The target is a DUF473 domain-containing protein.

Target sequence: MEYIALTGIADSVIEILKKHELRTLEIRNPQNFFGVLGLNAGDSVLLTSTSLQDLTDGTSGLIAKVIQKEISVHSFVSSNDLYIEERETLSARIQLECRHMARVRSVISNEIGKPVRVDARDISCYEAR

Starting binder sequence: MKRYISDDDLFEALMRFMKGEIYRYIRRRGLTGEERAEVLSRLFDILREKVKEINRLLRAAAQ

The predicted pose of the binder on its target:
Amino acid sequence: MEYIALTGIADSVIEILKKHELRTLEIRNPQNFFGVLGLNAGDSVLLTSTSLQDLTDGTSGLIAKVIQKEISVHSFVSSNDLYIEERETLSARIQLECRHMARVRSVISNEIGKPVRVDARDISCYEAR
Amino acid sequence: MKRYISDDDLFEALMRFMKGEIYRYIRRRGLTGEERAEVLSRLFDILREKVKEINRLLRAAAQ
Repeated sequence: MEYIALTGIADSVIEILKKHELRTLEIRNPQNFFGVLGLNAGDSVLLTSTSLQDLTDGTSGLIAKVIQKEISVHSFVSSNDLYIEERETLSARIQLECRHMARVRSVISNEIGKPVRVDARDISCYEAR
Repeated sequence: MKRYISDDDLFEALMRFMKGEIYRYIRRRGLTGEERAEVLSRLFDILREKVKEINRLLRAAAQ
């Protein structure tokens, strides 16, 4: 099963999502930001605390459903001893609903400016009946 | 209030946002010369398309 992956998500955030089943995350990391751009409501996404650099076969992840997303531009102030600047930055908010676990089999794509994509085995969906 | 941003200003913001990631990517991959130029050219094309998508989403959210 192919998923967009959001990497480096704090373990505490993933545990909160598991416990409460629905959570909005704020995304300010560029790689994850492009992941969110590639997601639409109803899509599934893989969340992991593993960094992009360490993502490999056997990495565990949480599968969540995208409920909604929002892109925003924020102004912030950057200053030094000589002047103050106002600059724009980008962020995304993504509302997620916990579904099940999965395990990464391979990294399909991790090119800059594009979503991280993985092939993963669903754990909960693979019950033998 | 900056609900709307020009495509050019958004592209500059996106480049600033990406700057560290671009540098790290080039260094990690050991990209030099023509290969680096090709990767950067593809990235700029990708970012220009993303600017249009992001601005569309921002305009939709403002309505």

All structures and effects on binding described here come from computation, not experiment.

## Mutant 1

What do A13I and V39F do to the starting binder?

Prediction: Together they are predicted to boost binding greatly. In helix 1, A13 touches only the target's E88, whereas I13 also reaches T89 and L90. In helix 2, F39 meets target I112, where valine had no stable contact. Both larger side chains plausibly bury more nonpolar surface, so neither takes sole credit. Both are kept.

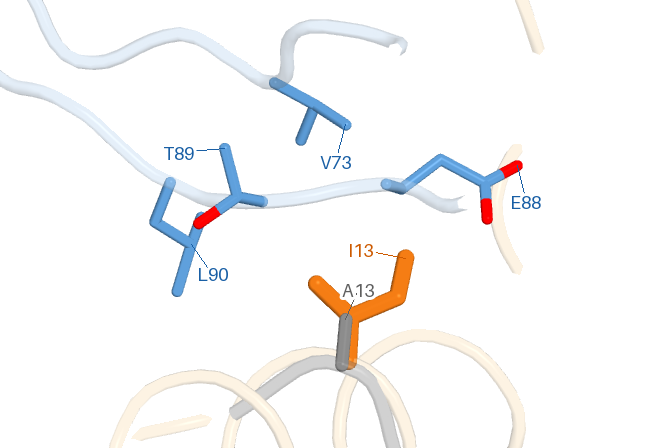
A13I beside target E88, T89 and L90, with the old side chain gray, the new one orange and target residues blue. Here and below, any dashes link polar atoms that lie close in one sampled model; the text counts only contacts that most of the models share.

## Mutant 2

How does K50Q, in helix 2, affect the best design so far?

Prediction: This mutant is expected to be a stronger binder. Glutamine retains lysine's contact with target F34 and adds a hydrogen bond to the backbone of target G113, which may explain the gain. K50Q carries forward.

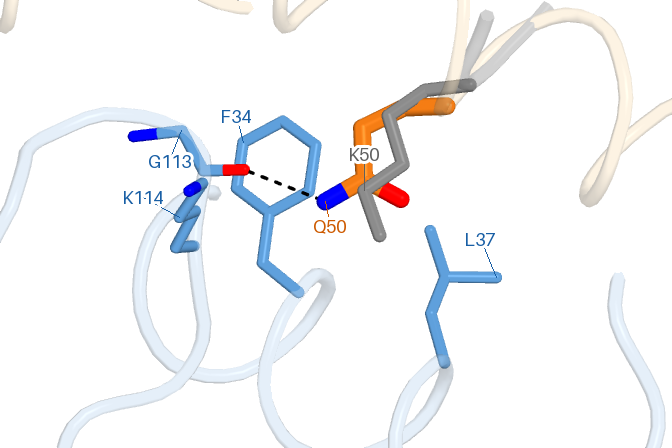
K50Q with target F34, L37, G113 and K114.

## Mutant 3

What follows from Y25W and L43Y?

Prediction: The pair is predicted to diminish binding and is dropped. Both positions still touch target I112, and W25 extends to N110 and E111, but binder L47 loses target F34. The bulkier rings may disturb nearby packing.

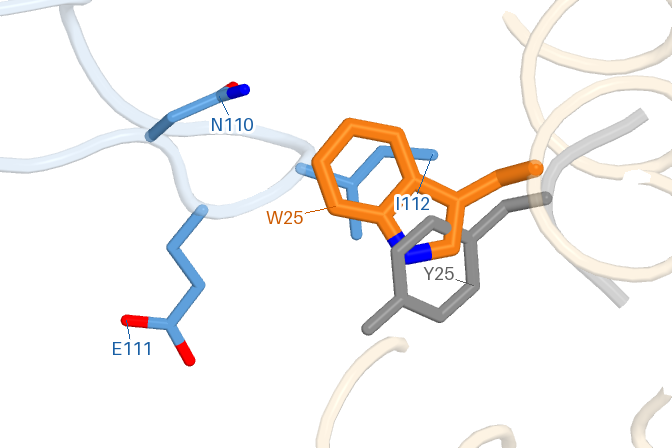
Y25W beside target N110, E111 and I112.

## Mutant 4

How does the binder fare with L14D, E21R, E53L and L57F?

Prediction: A far weaker binder is expected, and the set is discarded. Beforehand, binder L14 rests against target F34 and L90, E21 against I112, and L57 against K69 and I71, while E53 grazes L37. The mutant cannot be placed reliably. Burying a charge at position 14 is one possible cause.

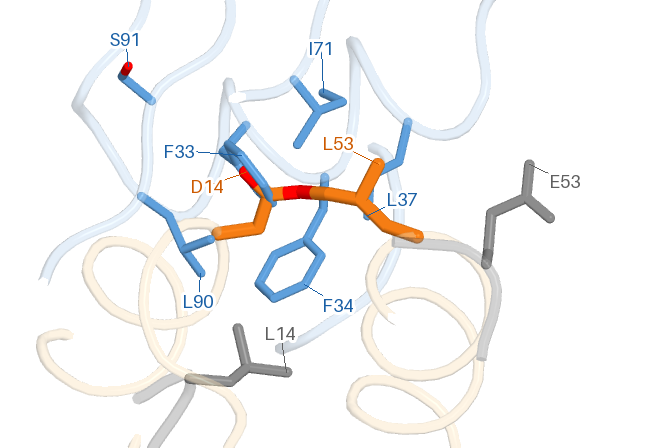
L14D and E53L overlaid on the earlier pose, near target F34, L37 and L90.

## Mutant 5

What about L14Y, E21K, L43E and L57M?

Prediction: These are predicted to diminish binding sharply, and none is kept. With no dependable pose, the new contacts are unknown. Tyrosine may crowd the space L14 fills by target F34 and L90, and glutamate at 43 seems a poor partner for the target's nonpolar I112.

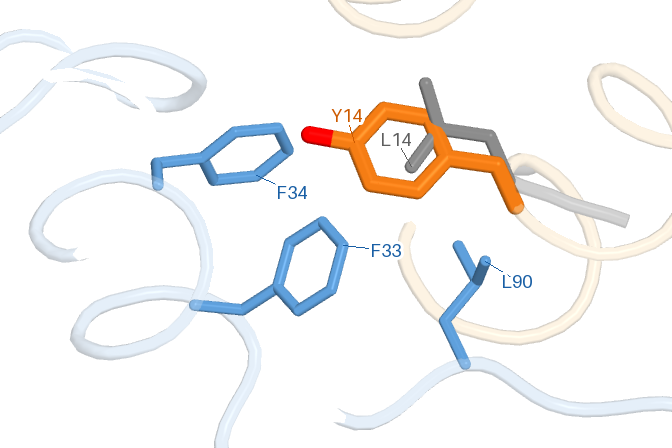
L14Y overlaid on the earlier pose, near target F33, F34 and L90.

## Mutant 6

What happens when F17L accompanies I54R?

Prediction: The mutant is expected to be a much weaker binder and is set aside. Binder F17 normally nestles among target R28, P30, F33 and L90, and I54 lies against F33 and L37. The mutant's placement is uncertain, but losing a ring and adding a charge could each spoil this largely hydrophobic patch.

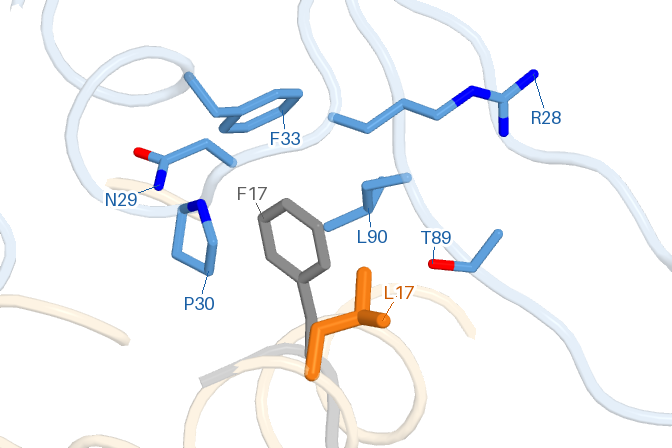
F17L overlaid on the earlier pose, among target R28, P30, F33 and L90.

## Mutant 7

Does M18A, in helix 1, alter binding?

Prediction: Binding is predicted to stay about the same, so the mutation is not adopted here. Alanine keeps methionine's contact with target F34 but no longer reaches I112, suggesting that the long side chain is dispensable.

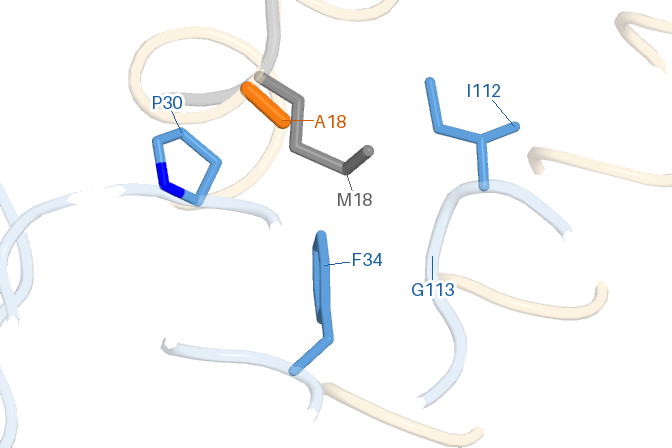
M18A near target F34 and I112.

## Mutant 8

What is the effect of R16I with M18F?

Prediction: They are predicted to diminish binding greatly and are dropped. I16 forfeits arginine's salt bridge to target E88. F18 adds target P30 and G113 to methionine's partners, F34 and I112. The lost charge pair, crowding by the ring, or both could be responsible.

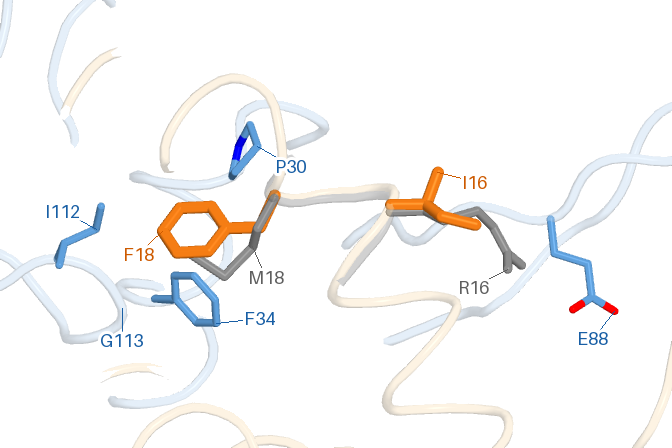
M18F and R16I with target P30, F34, E88 and I112.

## Mutant 9

How do I13N and R42S compare with the best design so far?

Prediction: They are expected to make a far weaker binder, and neither is kept. N13 hydrogen-bonds to the backbone of target E88 but gives up T89 and L90. S42 loses the salt bridge to target E111, and binder R16 loses its own to E88. The new bond apparently cannot repay these losses.

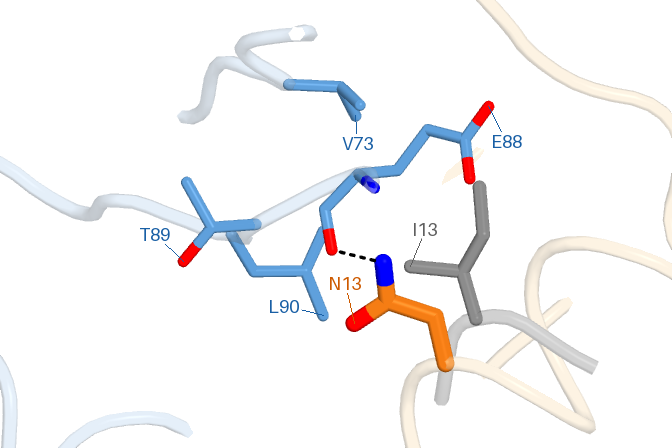
I13N beside target E88, T89 and L90.

## Mutant 10

What comes of combining L10M, M18A, Y25H and E35A?

Prediction: The combination is predicted to boost binding, and all four carry forward. Like their predecessors, M10 skims target V73 and L90, H25 touches I112, and A35 has no lasting partner. A18 again keeps only F34. Elsewhere, binder R16 gains target R87 and E21 gains Q31, while I13 loses T89. These contacts do not clearly explain the improvement.

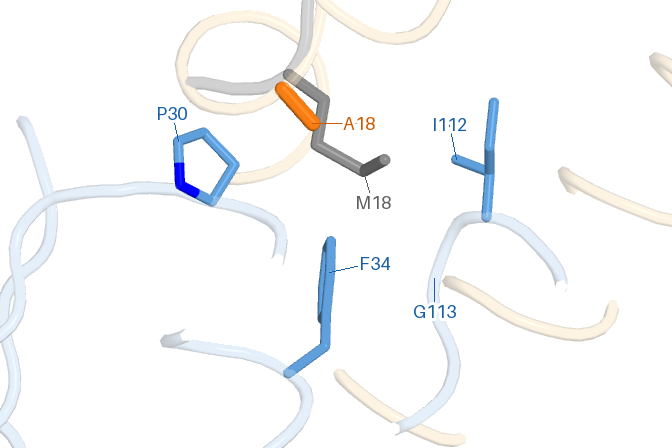
M18A with target P30, F34, I112 and G113.

## Mutant 11

What does I46V do in helix 2?

Prediction: Little change in binding is expected, and I46 stays. The shorter valine loses target E111 but still meets G113 and K114, so isoleucine's extra reach seems to matter little.

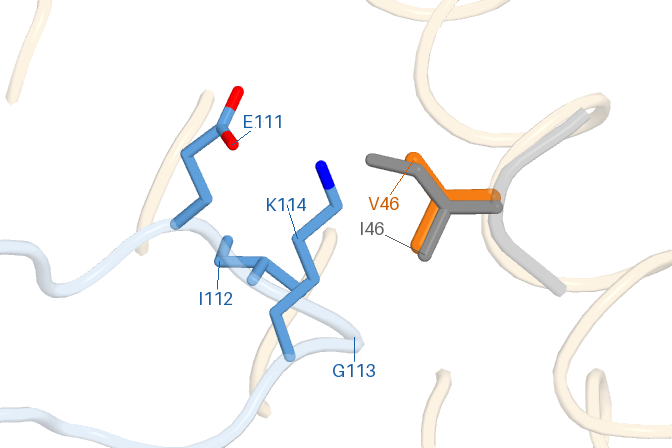
I46V beside target E111, G113 and K114.

## Mutant 12

How does binding respond to Y4N and E53V?

Prediction: It is predicted to hold roughly steady, and neither is adopted. Binder loop position 4 has no persistent target contact either way. V53 sits against target L37, which glutamate only brushes, without evident benefit.

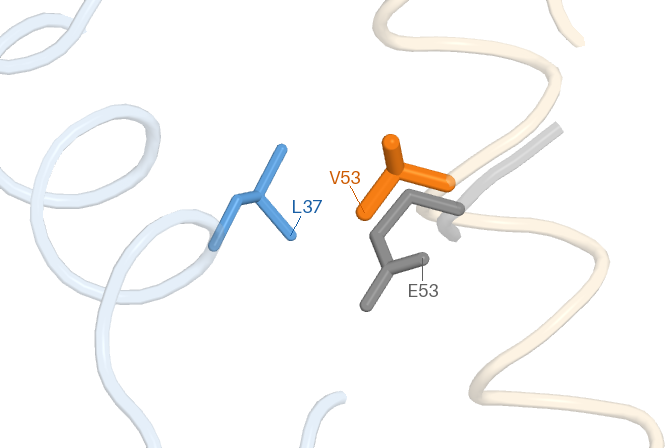
E53V next to target L37.

## Mutant 13

What results from I13H and R28Q?

Prediction: A much weaker binder is expected, so both are discarded. H13 hydrogen-bonds to target E88 but lacks isoleucine's contact with L90, which binder I54 also loses. Binder Q28 sheds only a faint contact with target Q53. As with I13N, trading nonpolar contact for a hydrogen bond appears costly, though neither mutation is tested alone.

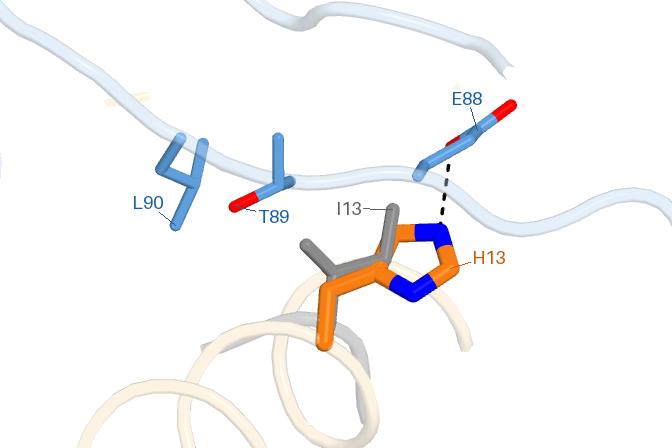
I13H beside target E88, T89 and L90.

## Mutant 14

Where do R3H and F17H leave the binder?

Prediction: They are predicted to diminish binding steeply and are not kept. H3, in the binder's loop, loses arginine's salt bridge to target E88. H17 retains target P30, F33 and L90 but not R28, and its smaller, more polar ring may suit that surface less well.

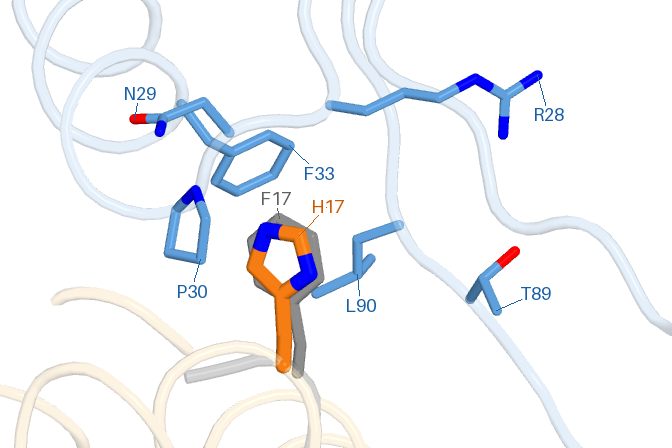
F17H among target R28, P30, F33 and L90.

## Mutant 15

What if D45A joins I46V?

Prediction: Binding is expected to be about unchanged, and neither carries forward. Position 45 engages the target with neither side chain, and V46 again loses target E111. Binder R42 loses its salt bridge to E111 but also escapes the like charge of target K114, changes that may offset each other.

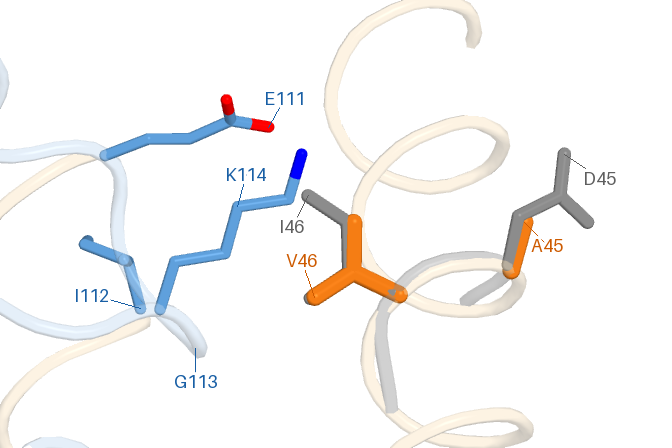
I46V and D45A with target E111, G113 and K114.

## Mutant 16

How do E21L, R24G, I46T and L57H act together?

Prediction: A binder of similar strength is expected, so none is adopted. L21 trades a hydrogen bond to the backbone of target Q31 for contact with I112. T46 loses target E111, H57 adds a hydrogen bond to target K69, and position 24 remains unengaged. Gains and losses may cancel.

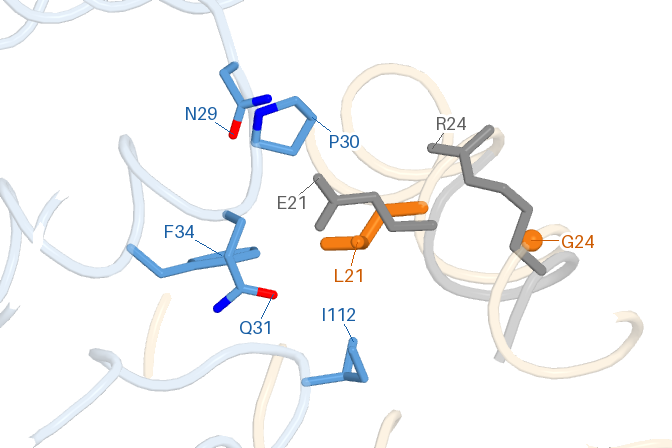
E21L and R24G with target P30, Q31 and I112.

## Mutant 17

What does M10F do in helix 1?

Prediction: It is predicted to diminish binding, so M10 stays. Phenylalanine presses against target V73 and L90, which methionine only skims, but binder I5 loses V73 and binder I54 loses L90. The ring may gain its contacts by displacing its neighbors.

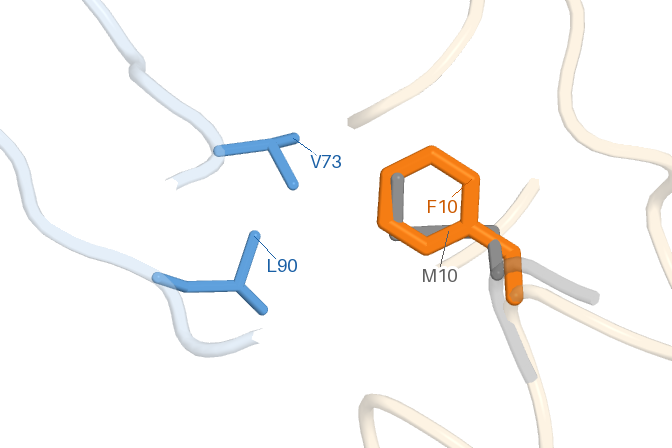
M10F beside target V73 and L90.

## What this target wants

The best design overall is mutant 10, carrying L10M, A13I, M18A, Y25H, E35A, V39F and K50Q. It is expected to be a far stronger binder than the starting design.

Final binder sequence: MKRYISDDDMFEILMRFAKGEIYRHIRRRGLTGEARAEFLSRLFDILREQVKEINRLLRAAAQ

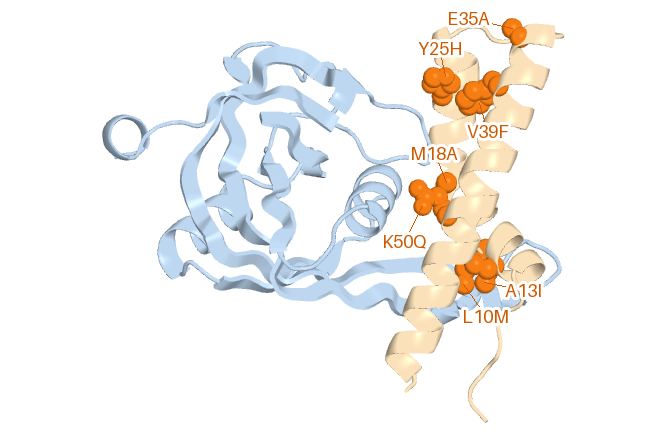
The final complex, with the target pale blue, the binder pale orange and side chains that differ from the start as orange spheres.

The predictions favor a hydrophobic center, with binder I13, L14, F17 and I54 covering the target surface around F33, F34 and L90, and L43 against target I112. They also favor glutamine at 50, bonded to the backbone of target G113, and arginines at 3 and 16, paired with target E88. Alanine suffices at binder position 18, and valine is tolerated at 46.

The predictions argue against polar or charged replacements in that center, removal of the E88 salt bridges, and phenylalanine at 10. Most of these lessons are inferred from combined mutations, but the modelled mutants repeatedly show that a new contact need not help when an existing one is lost.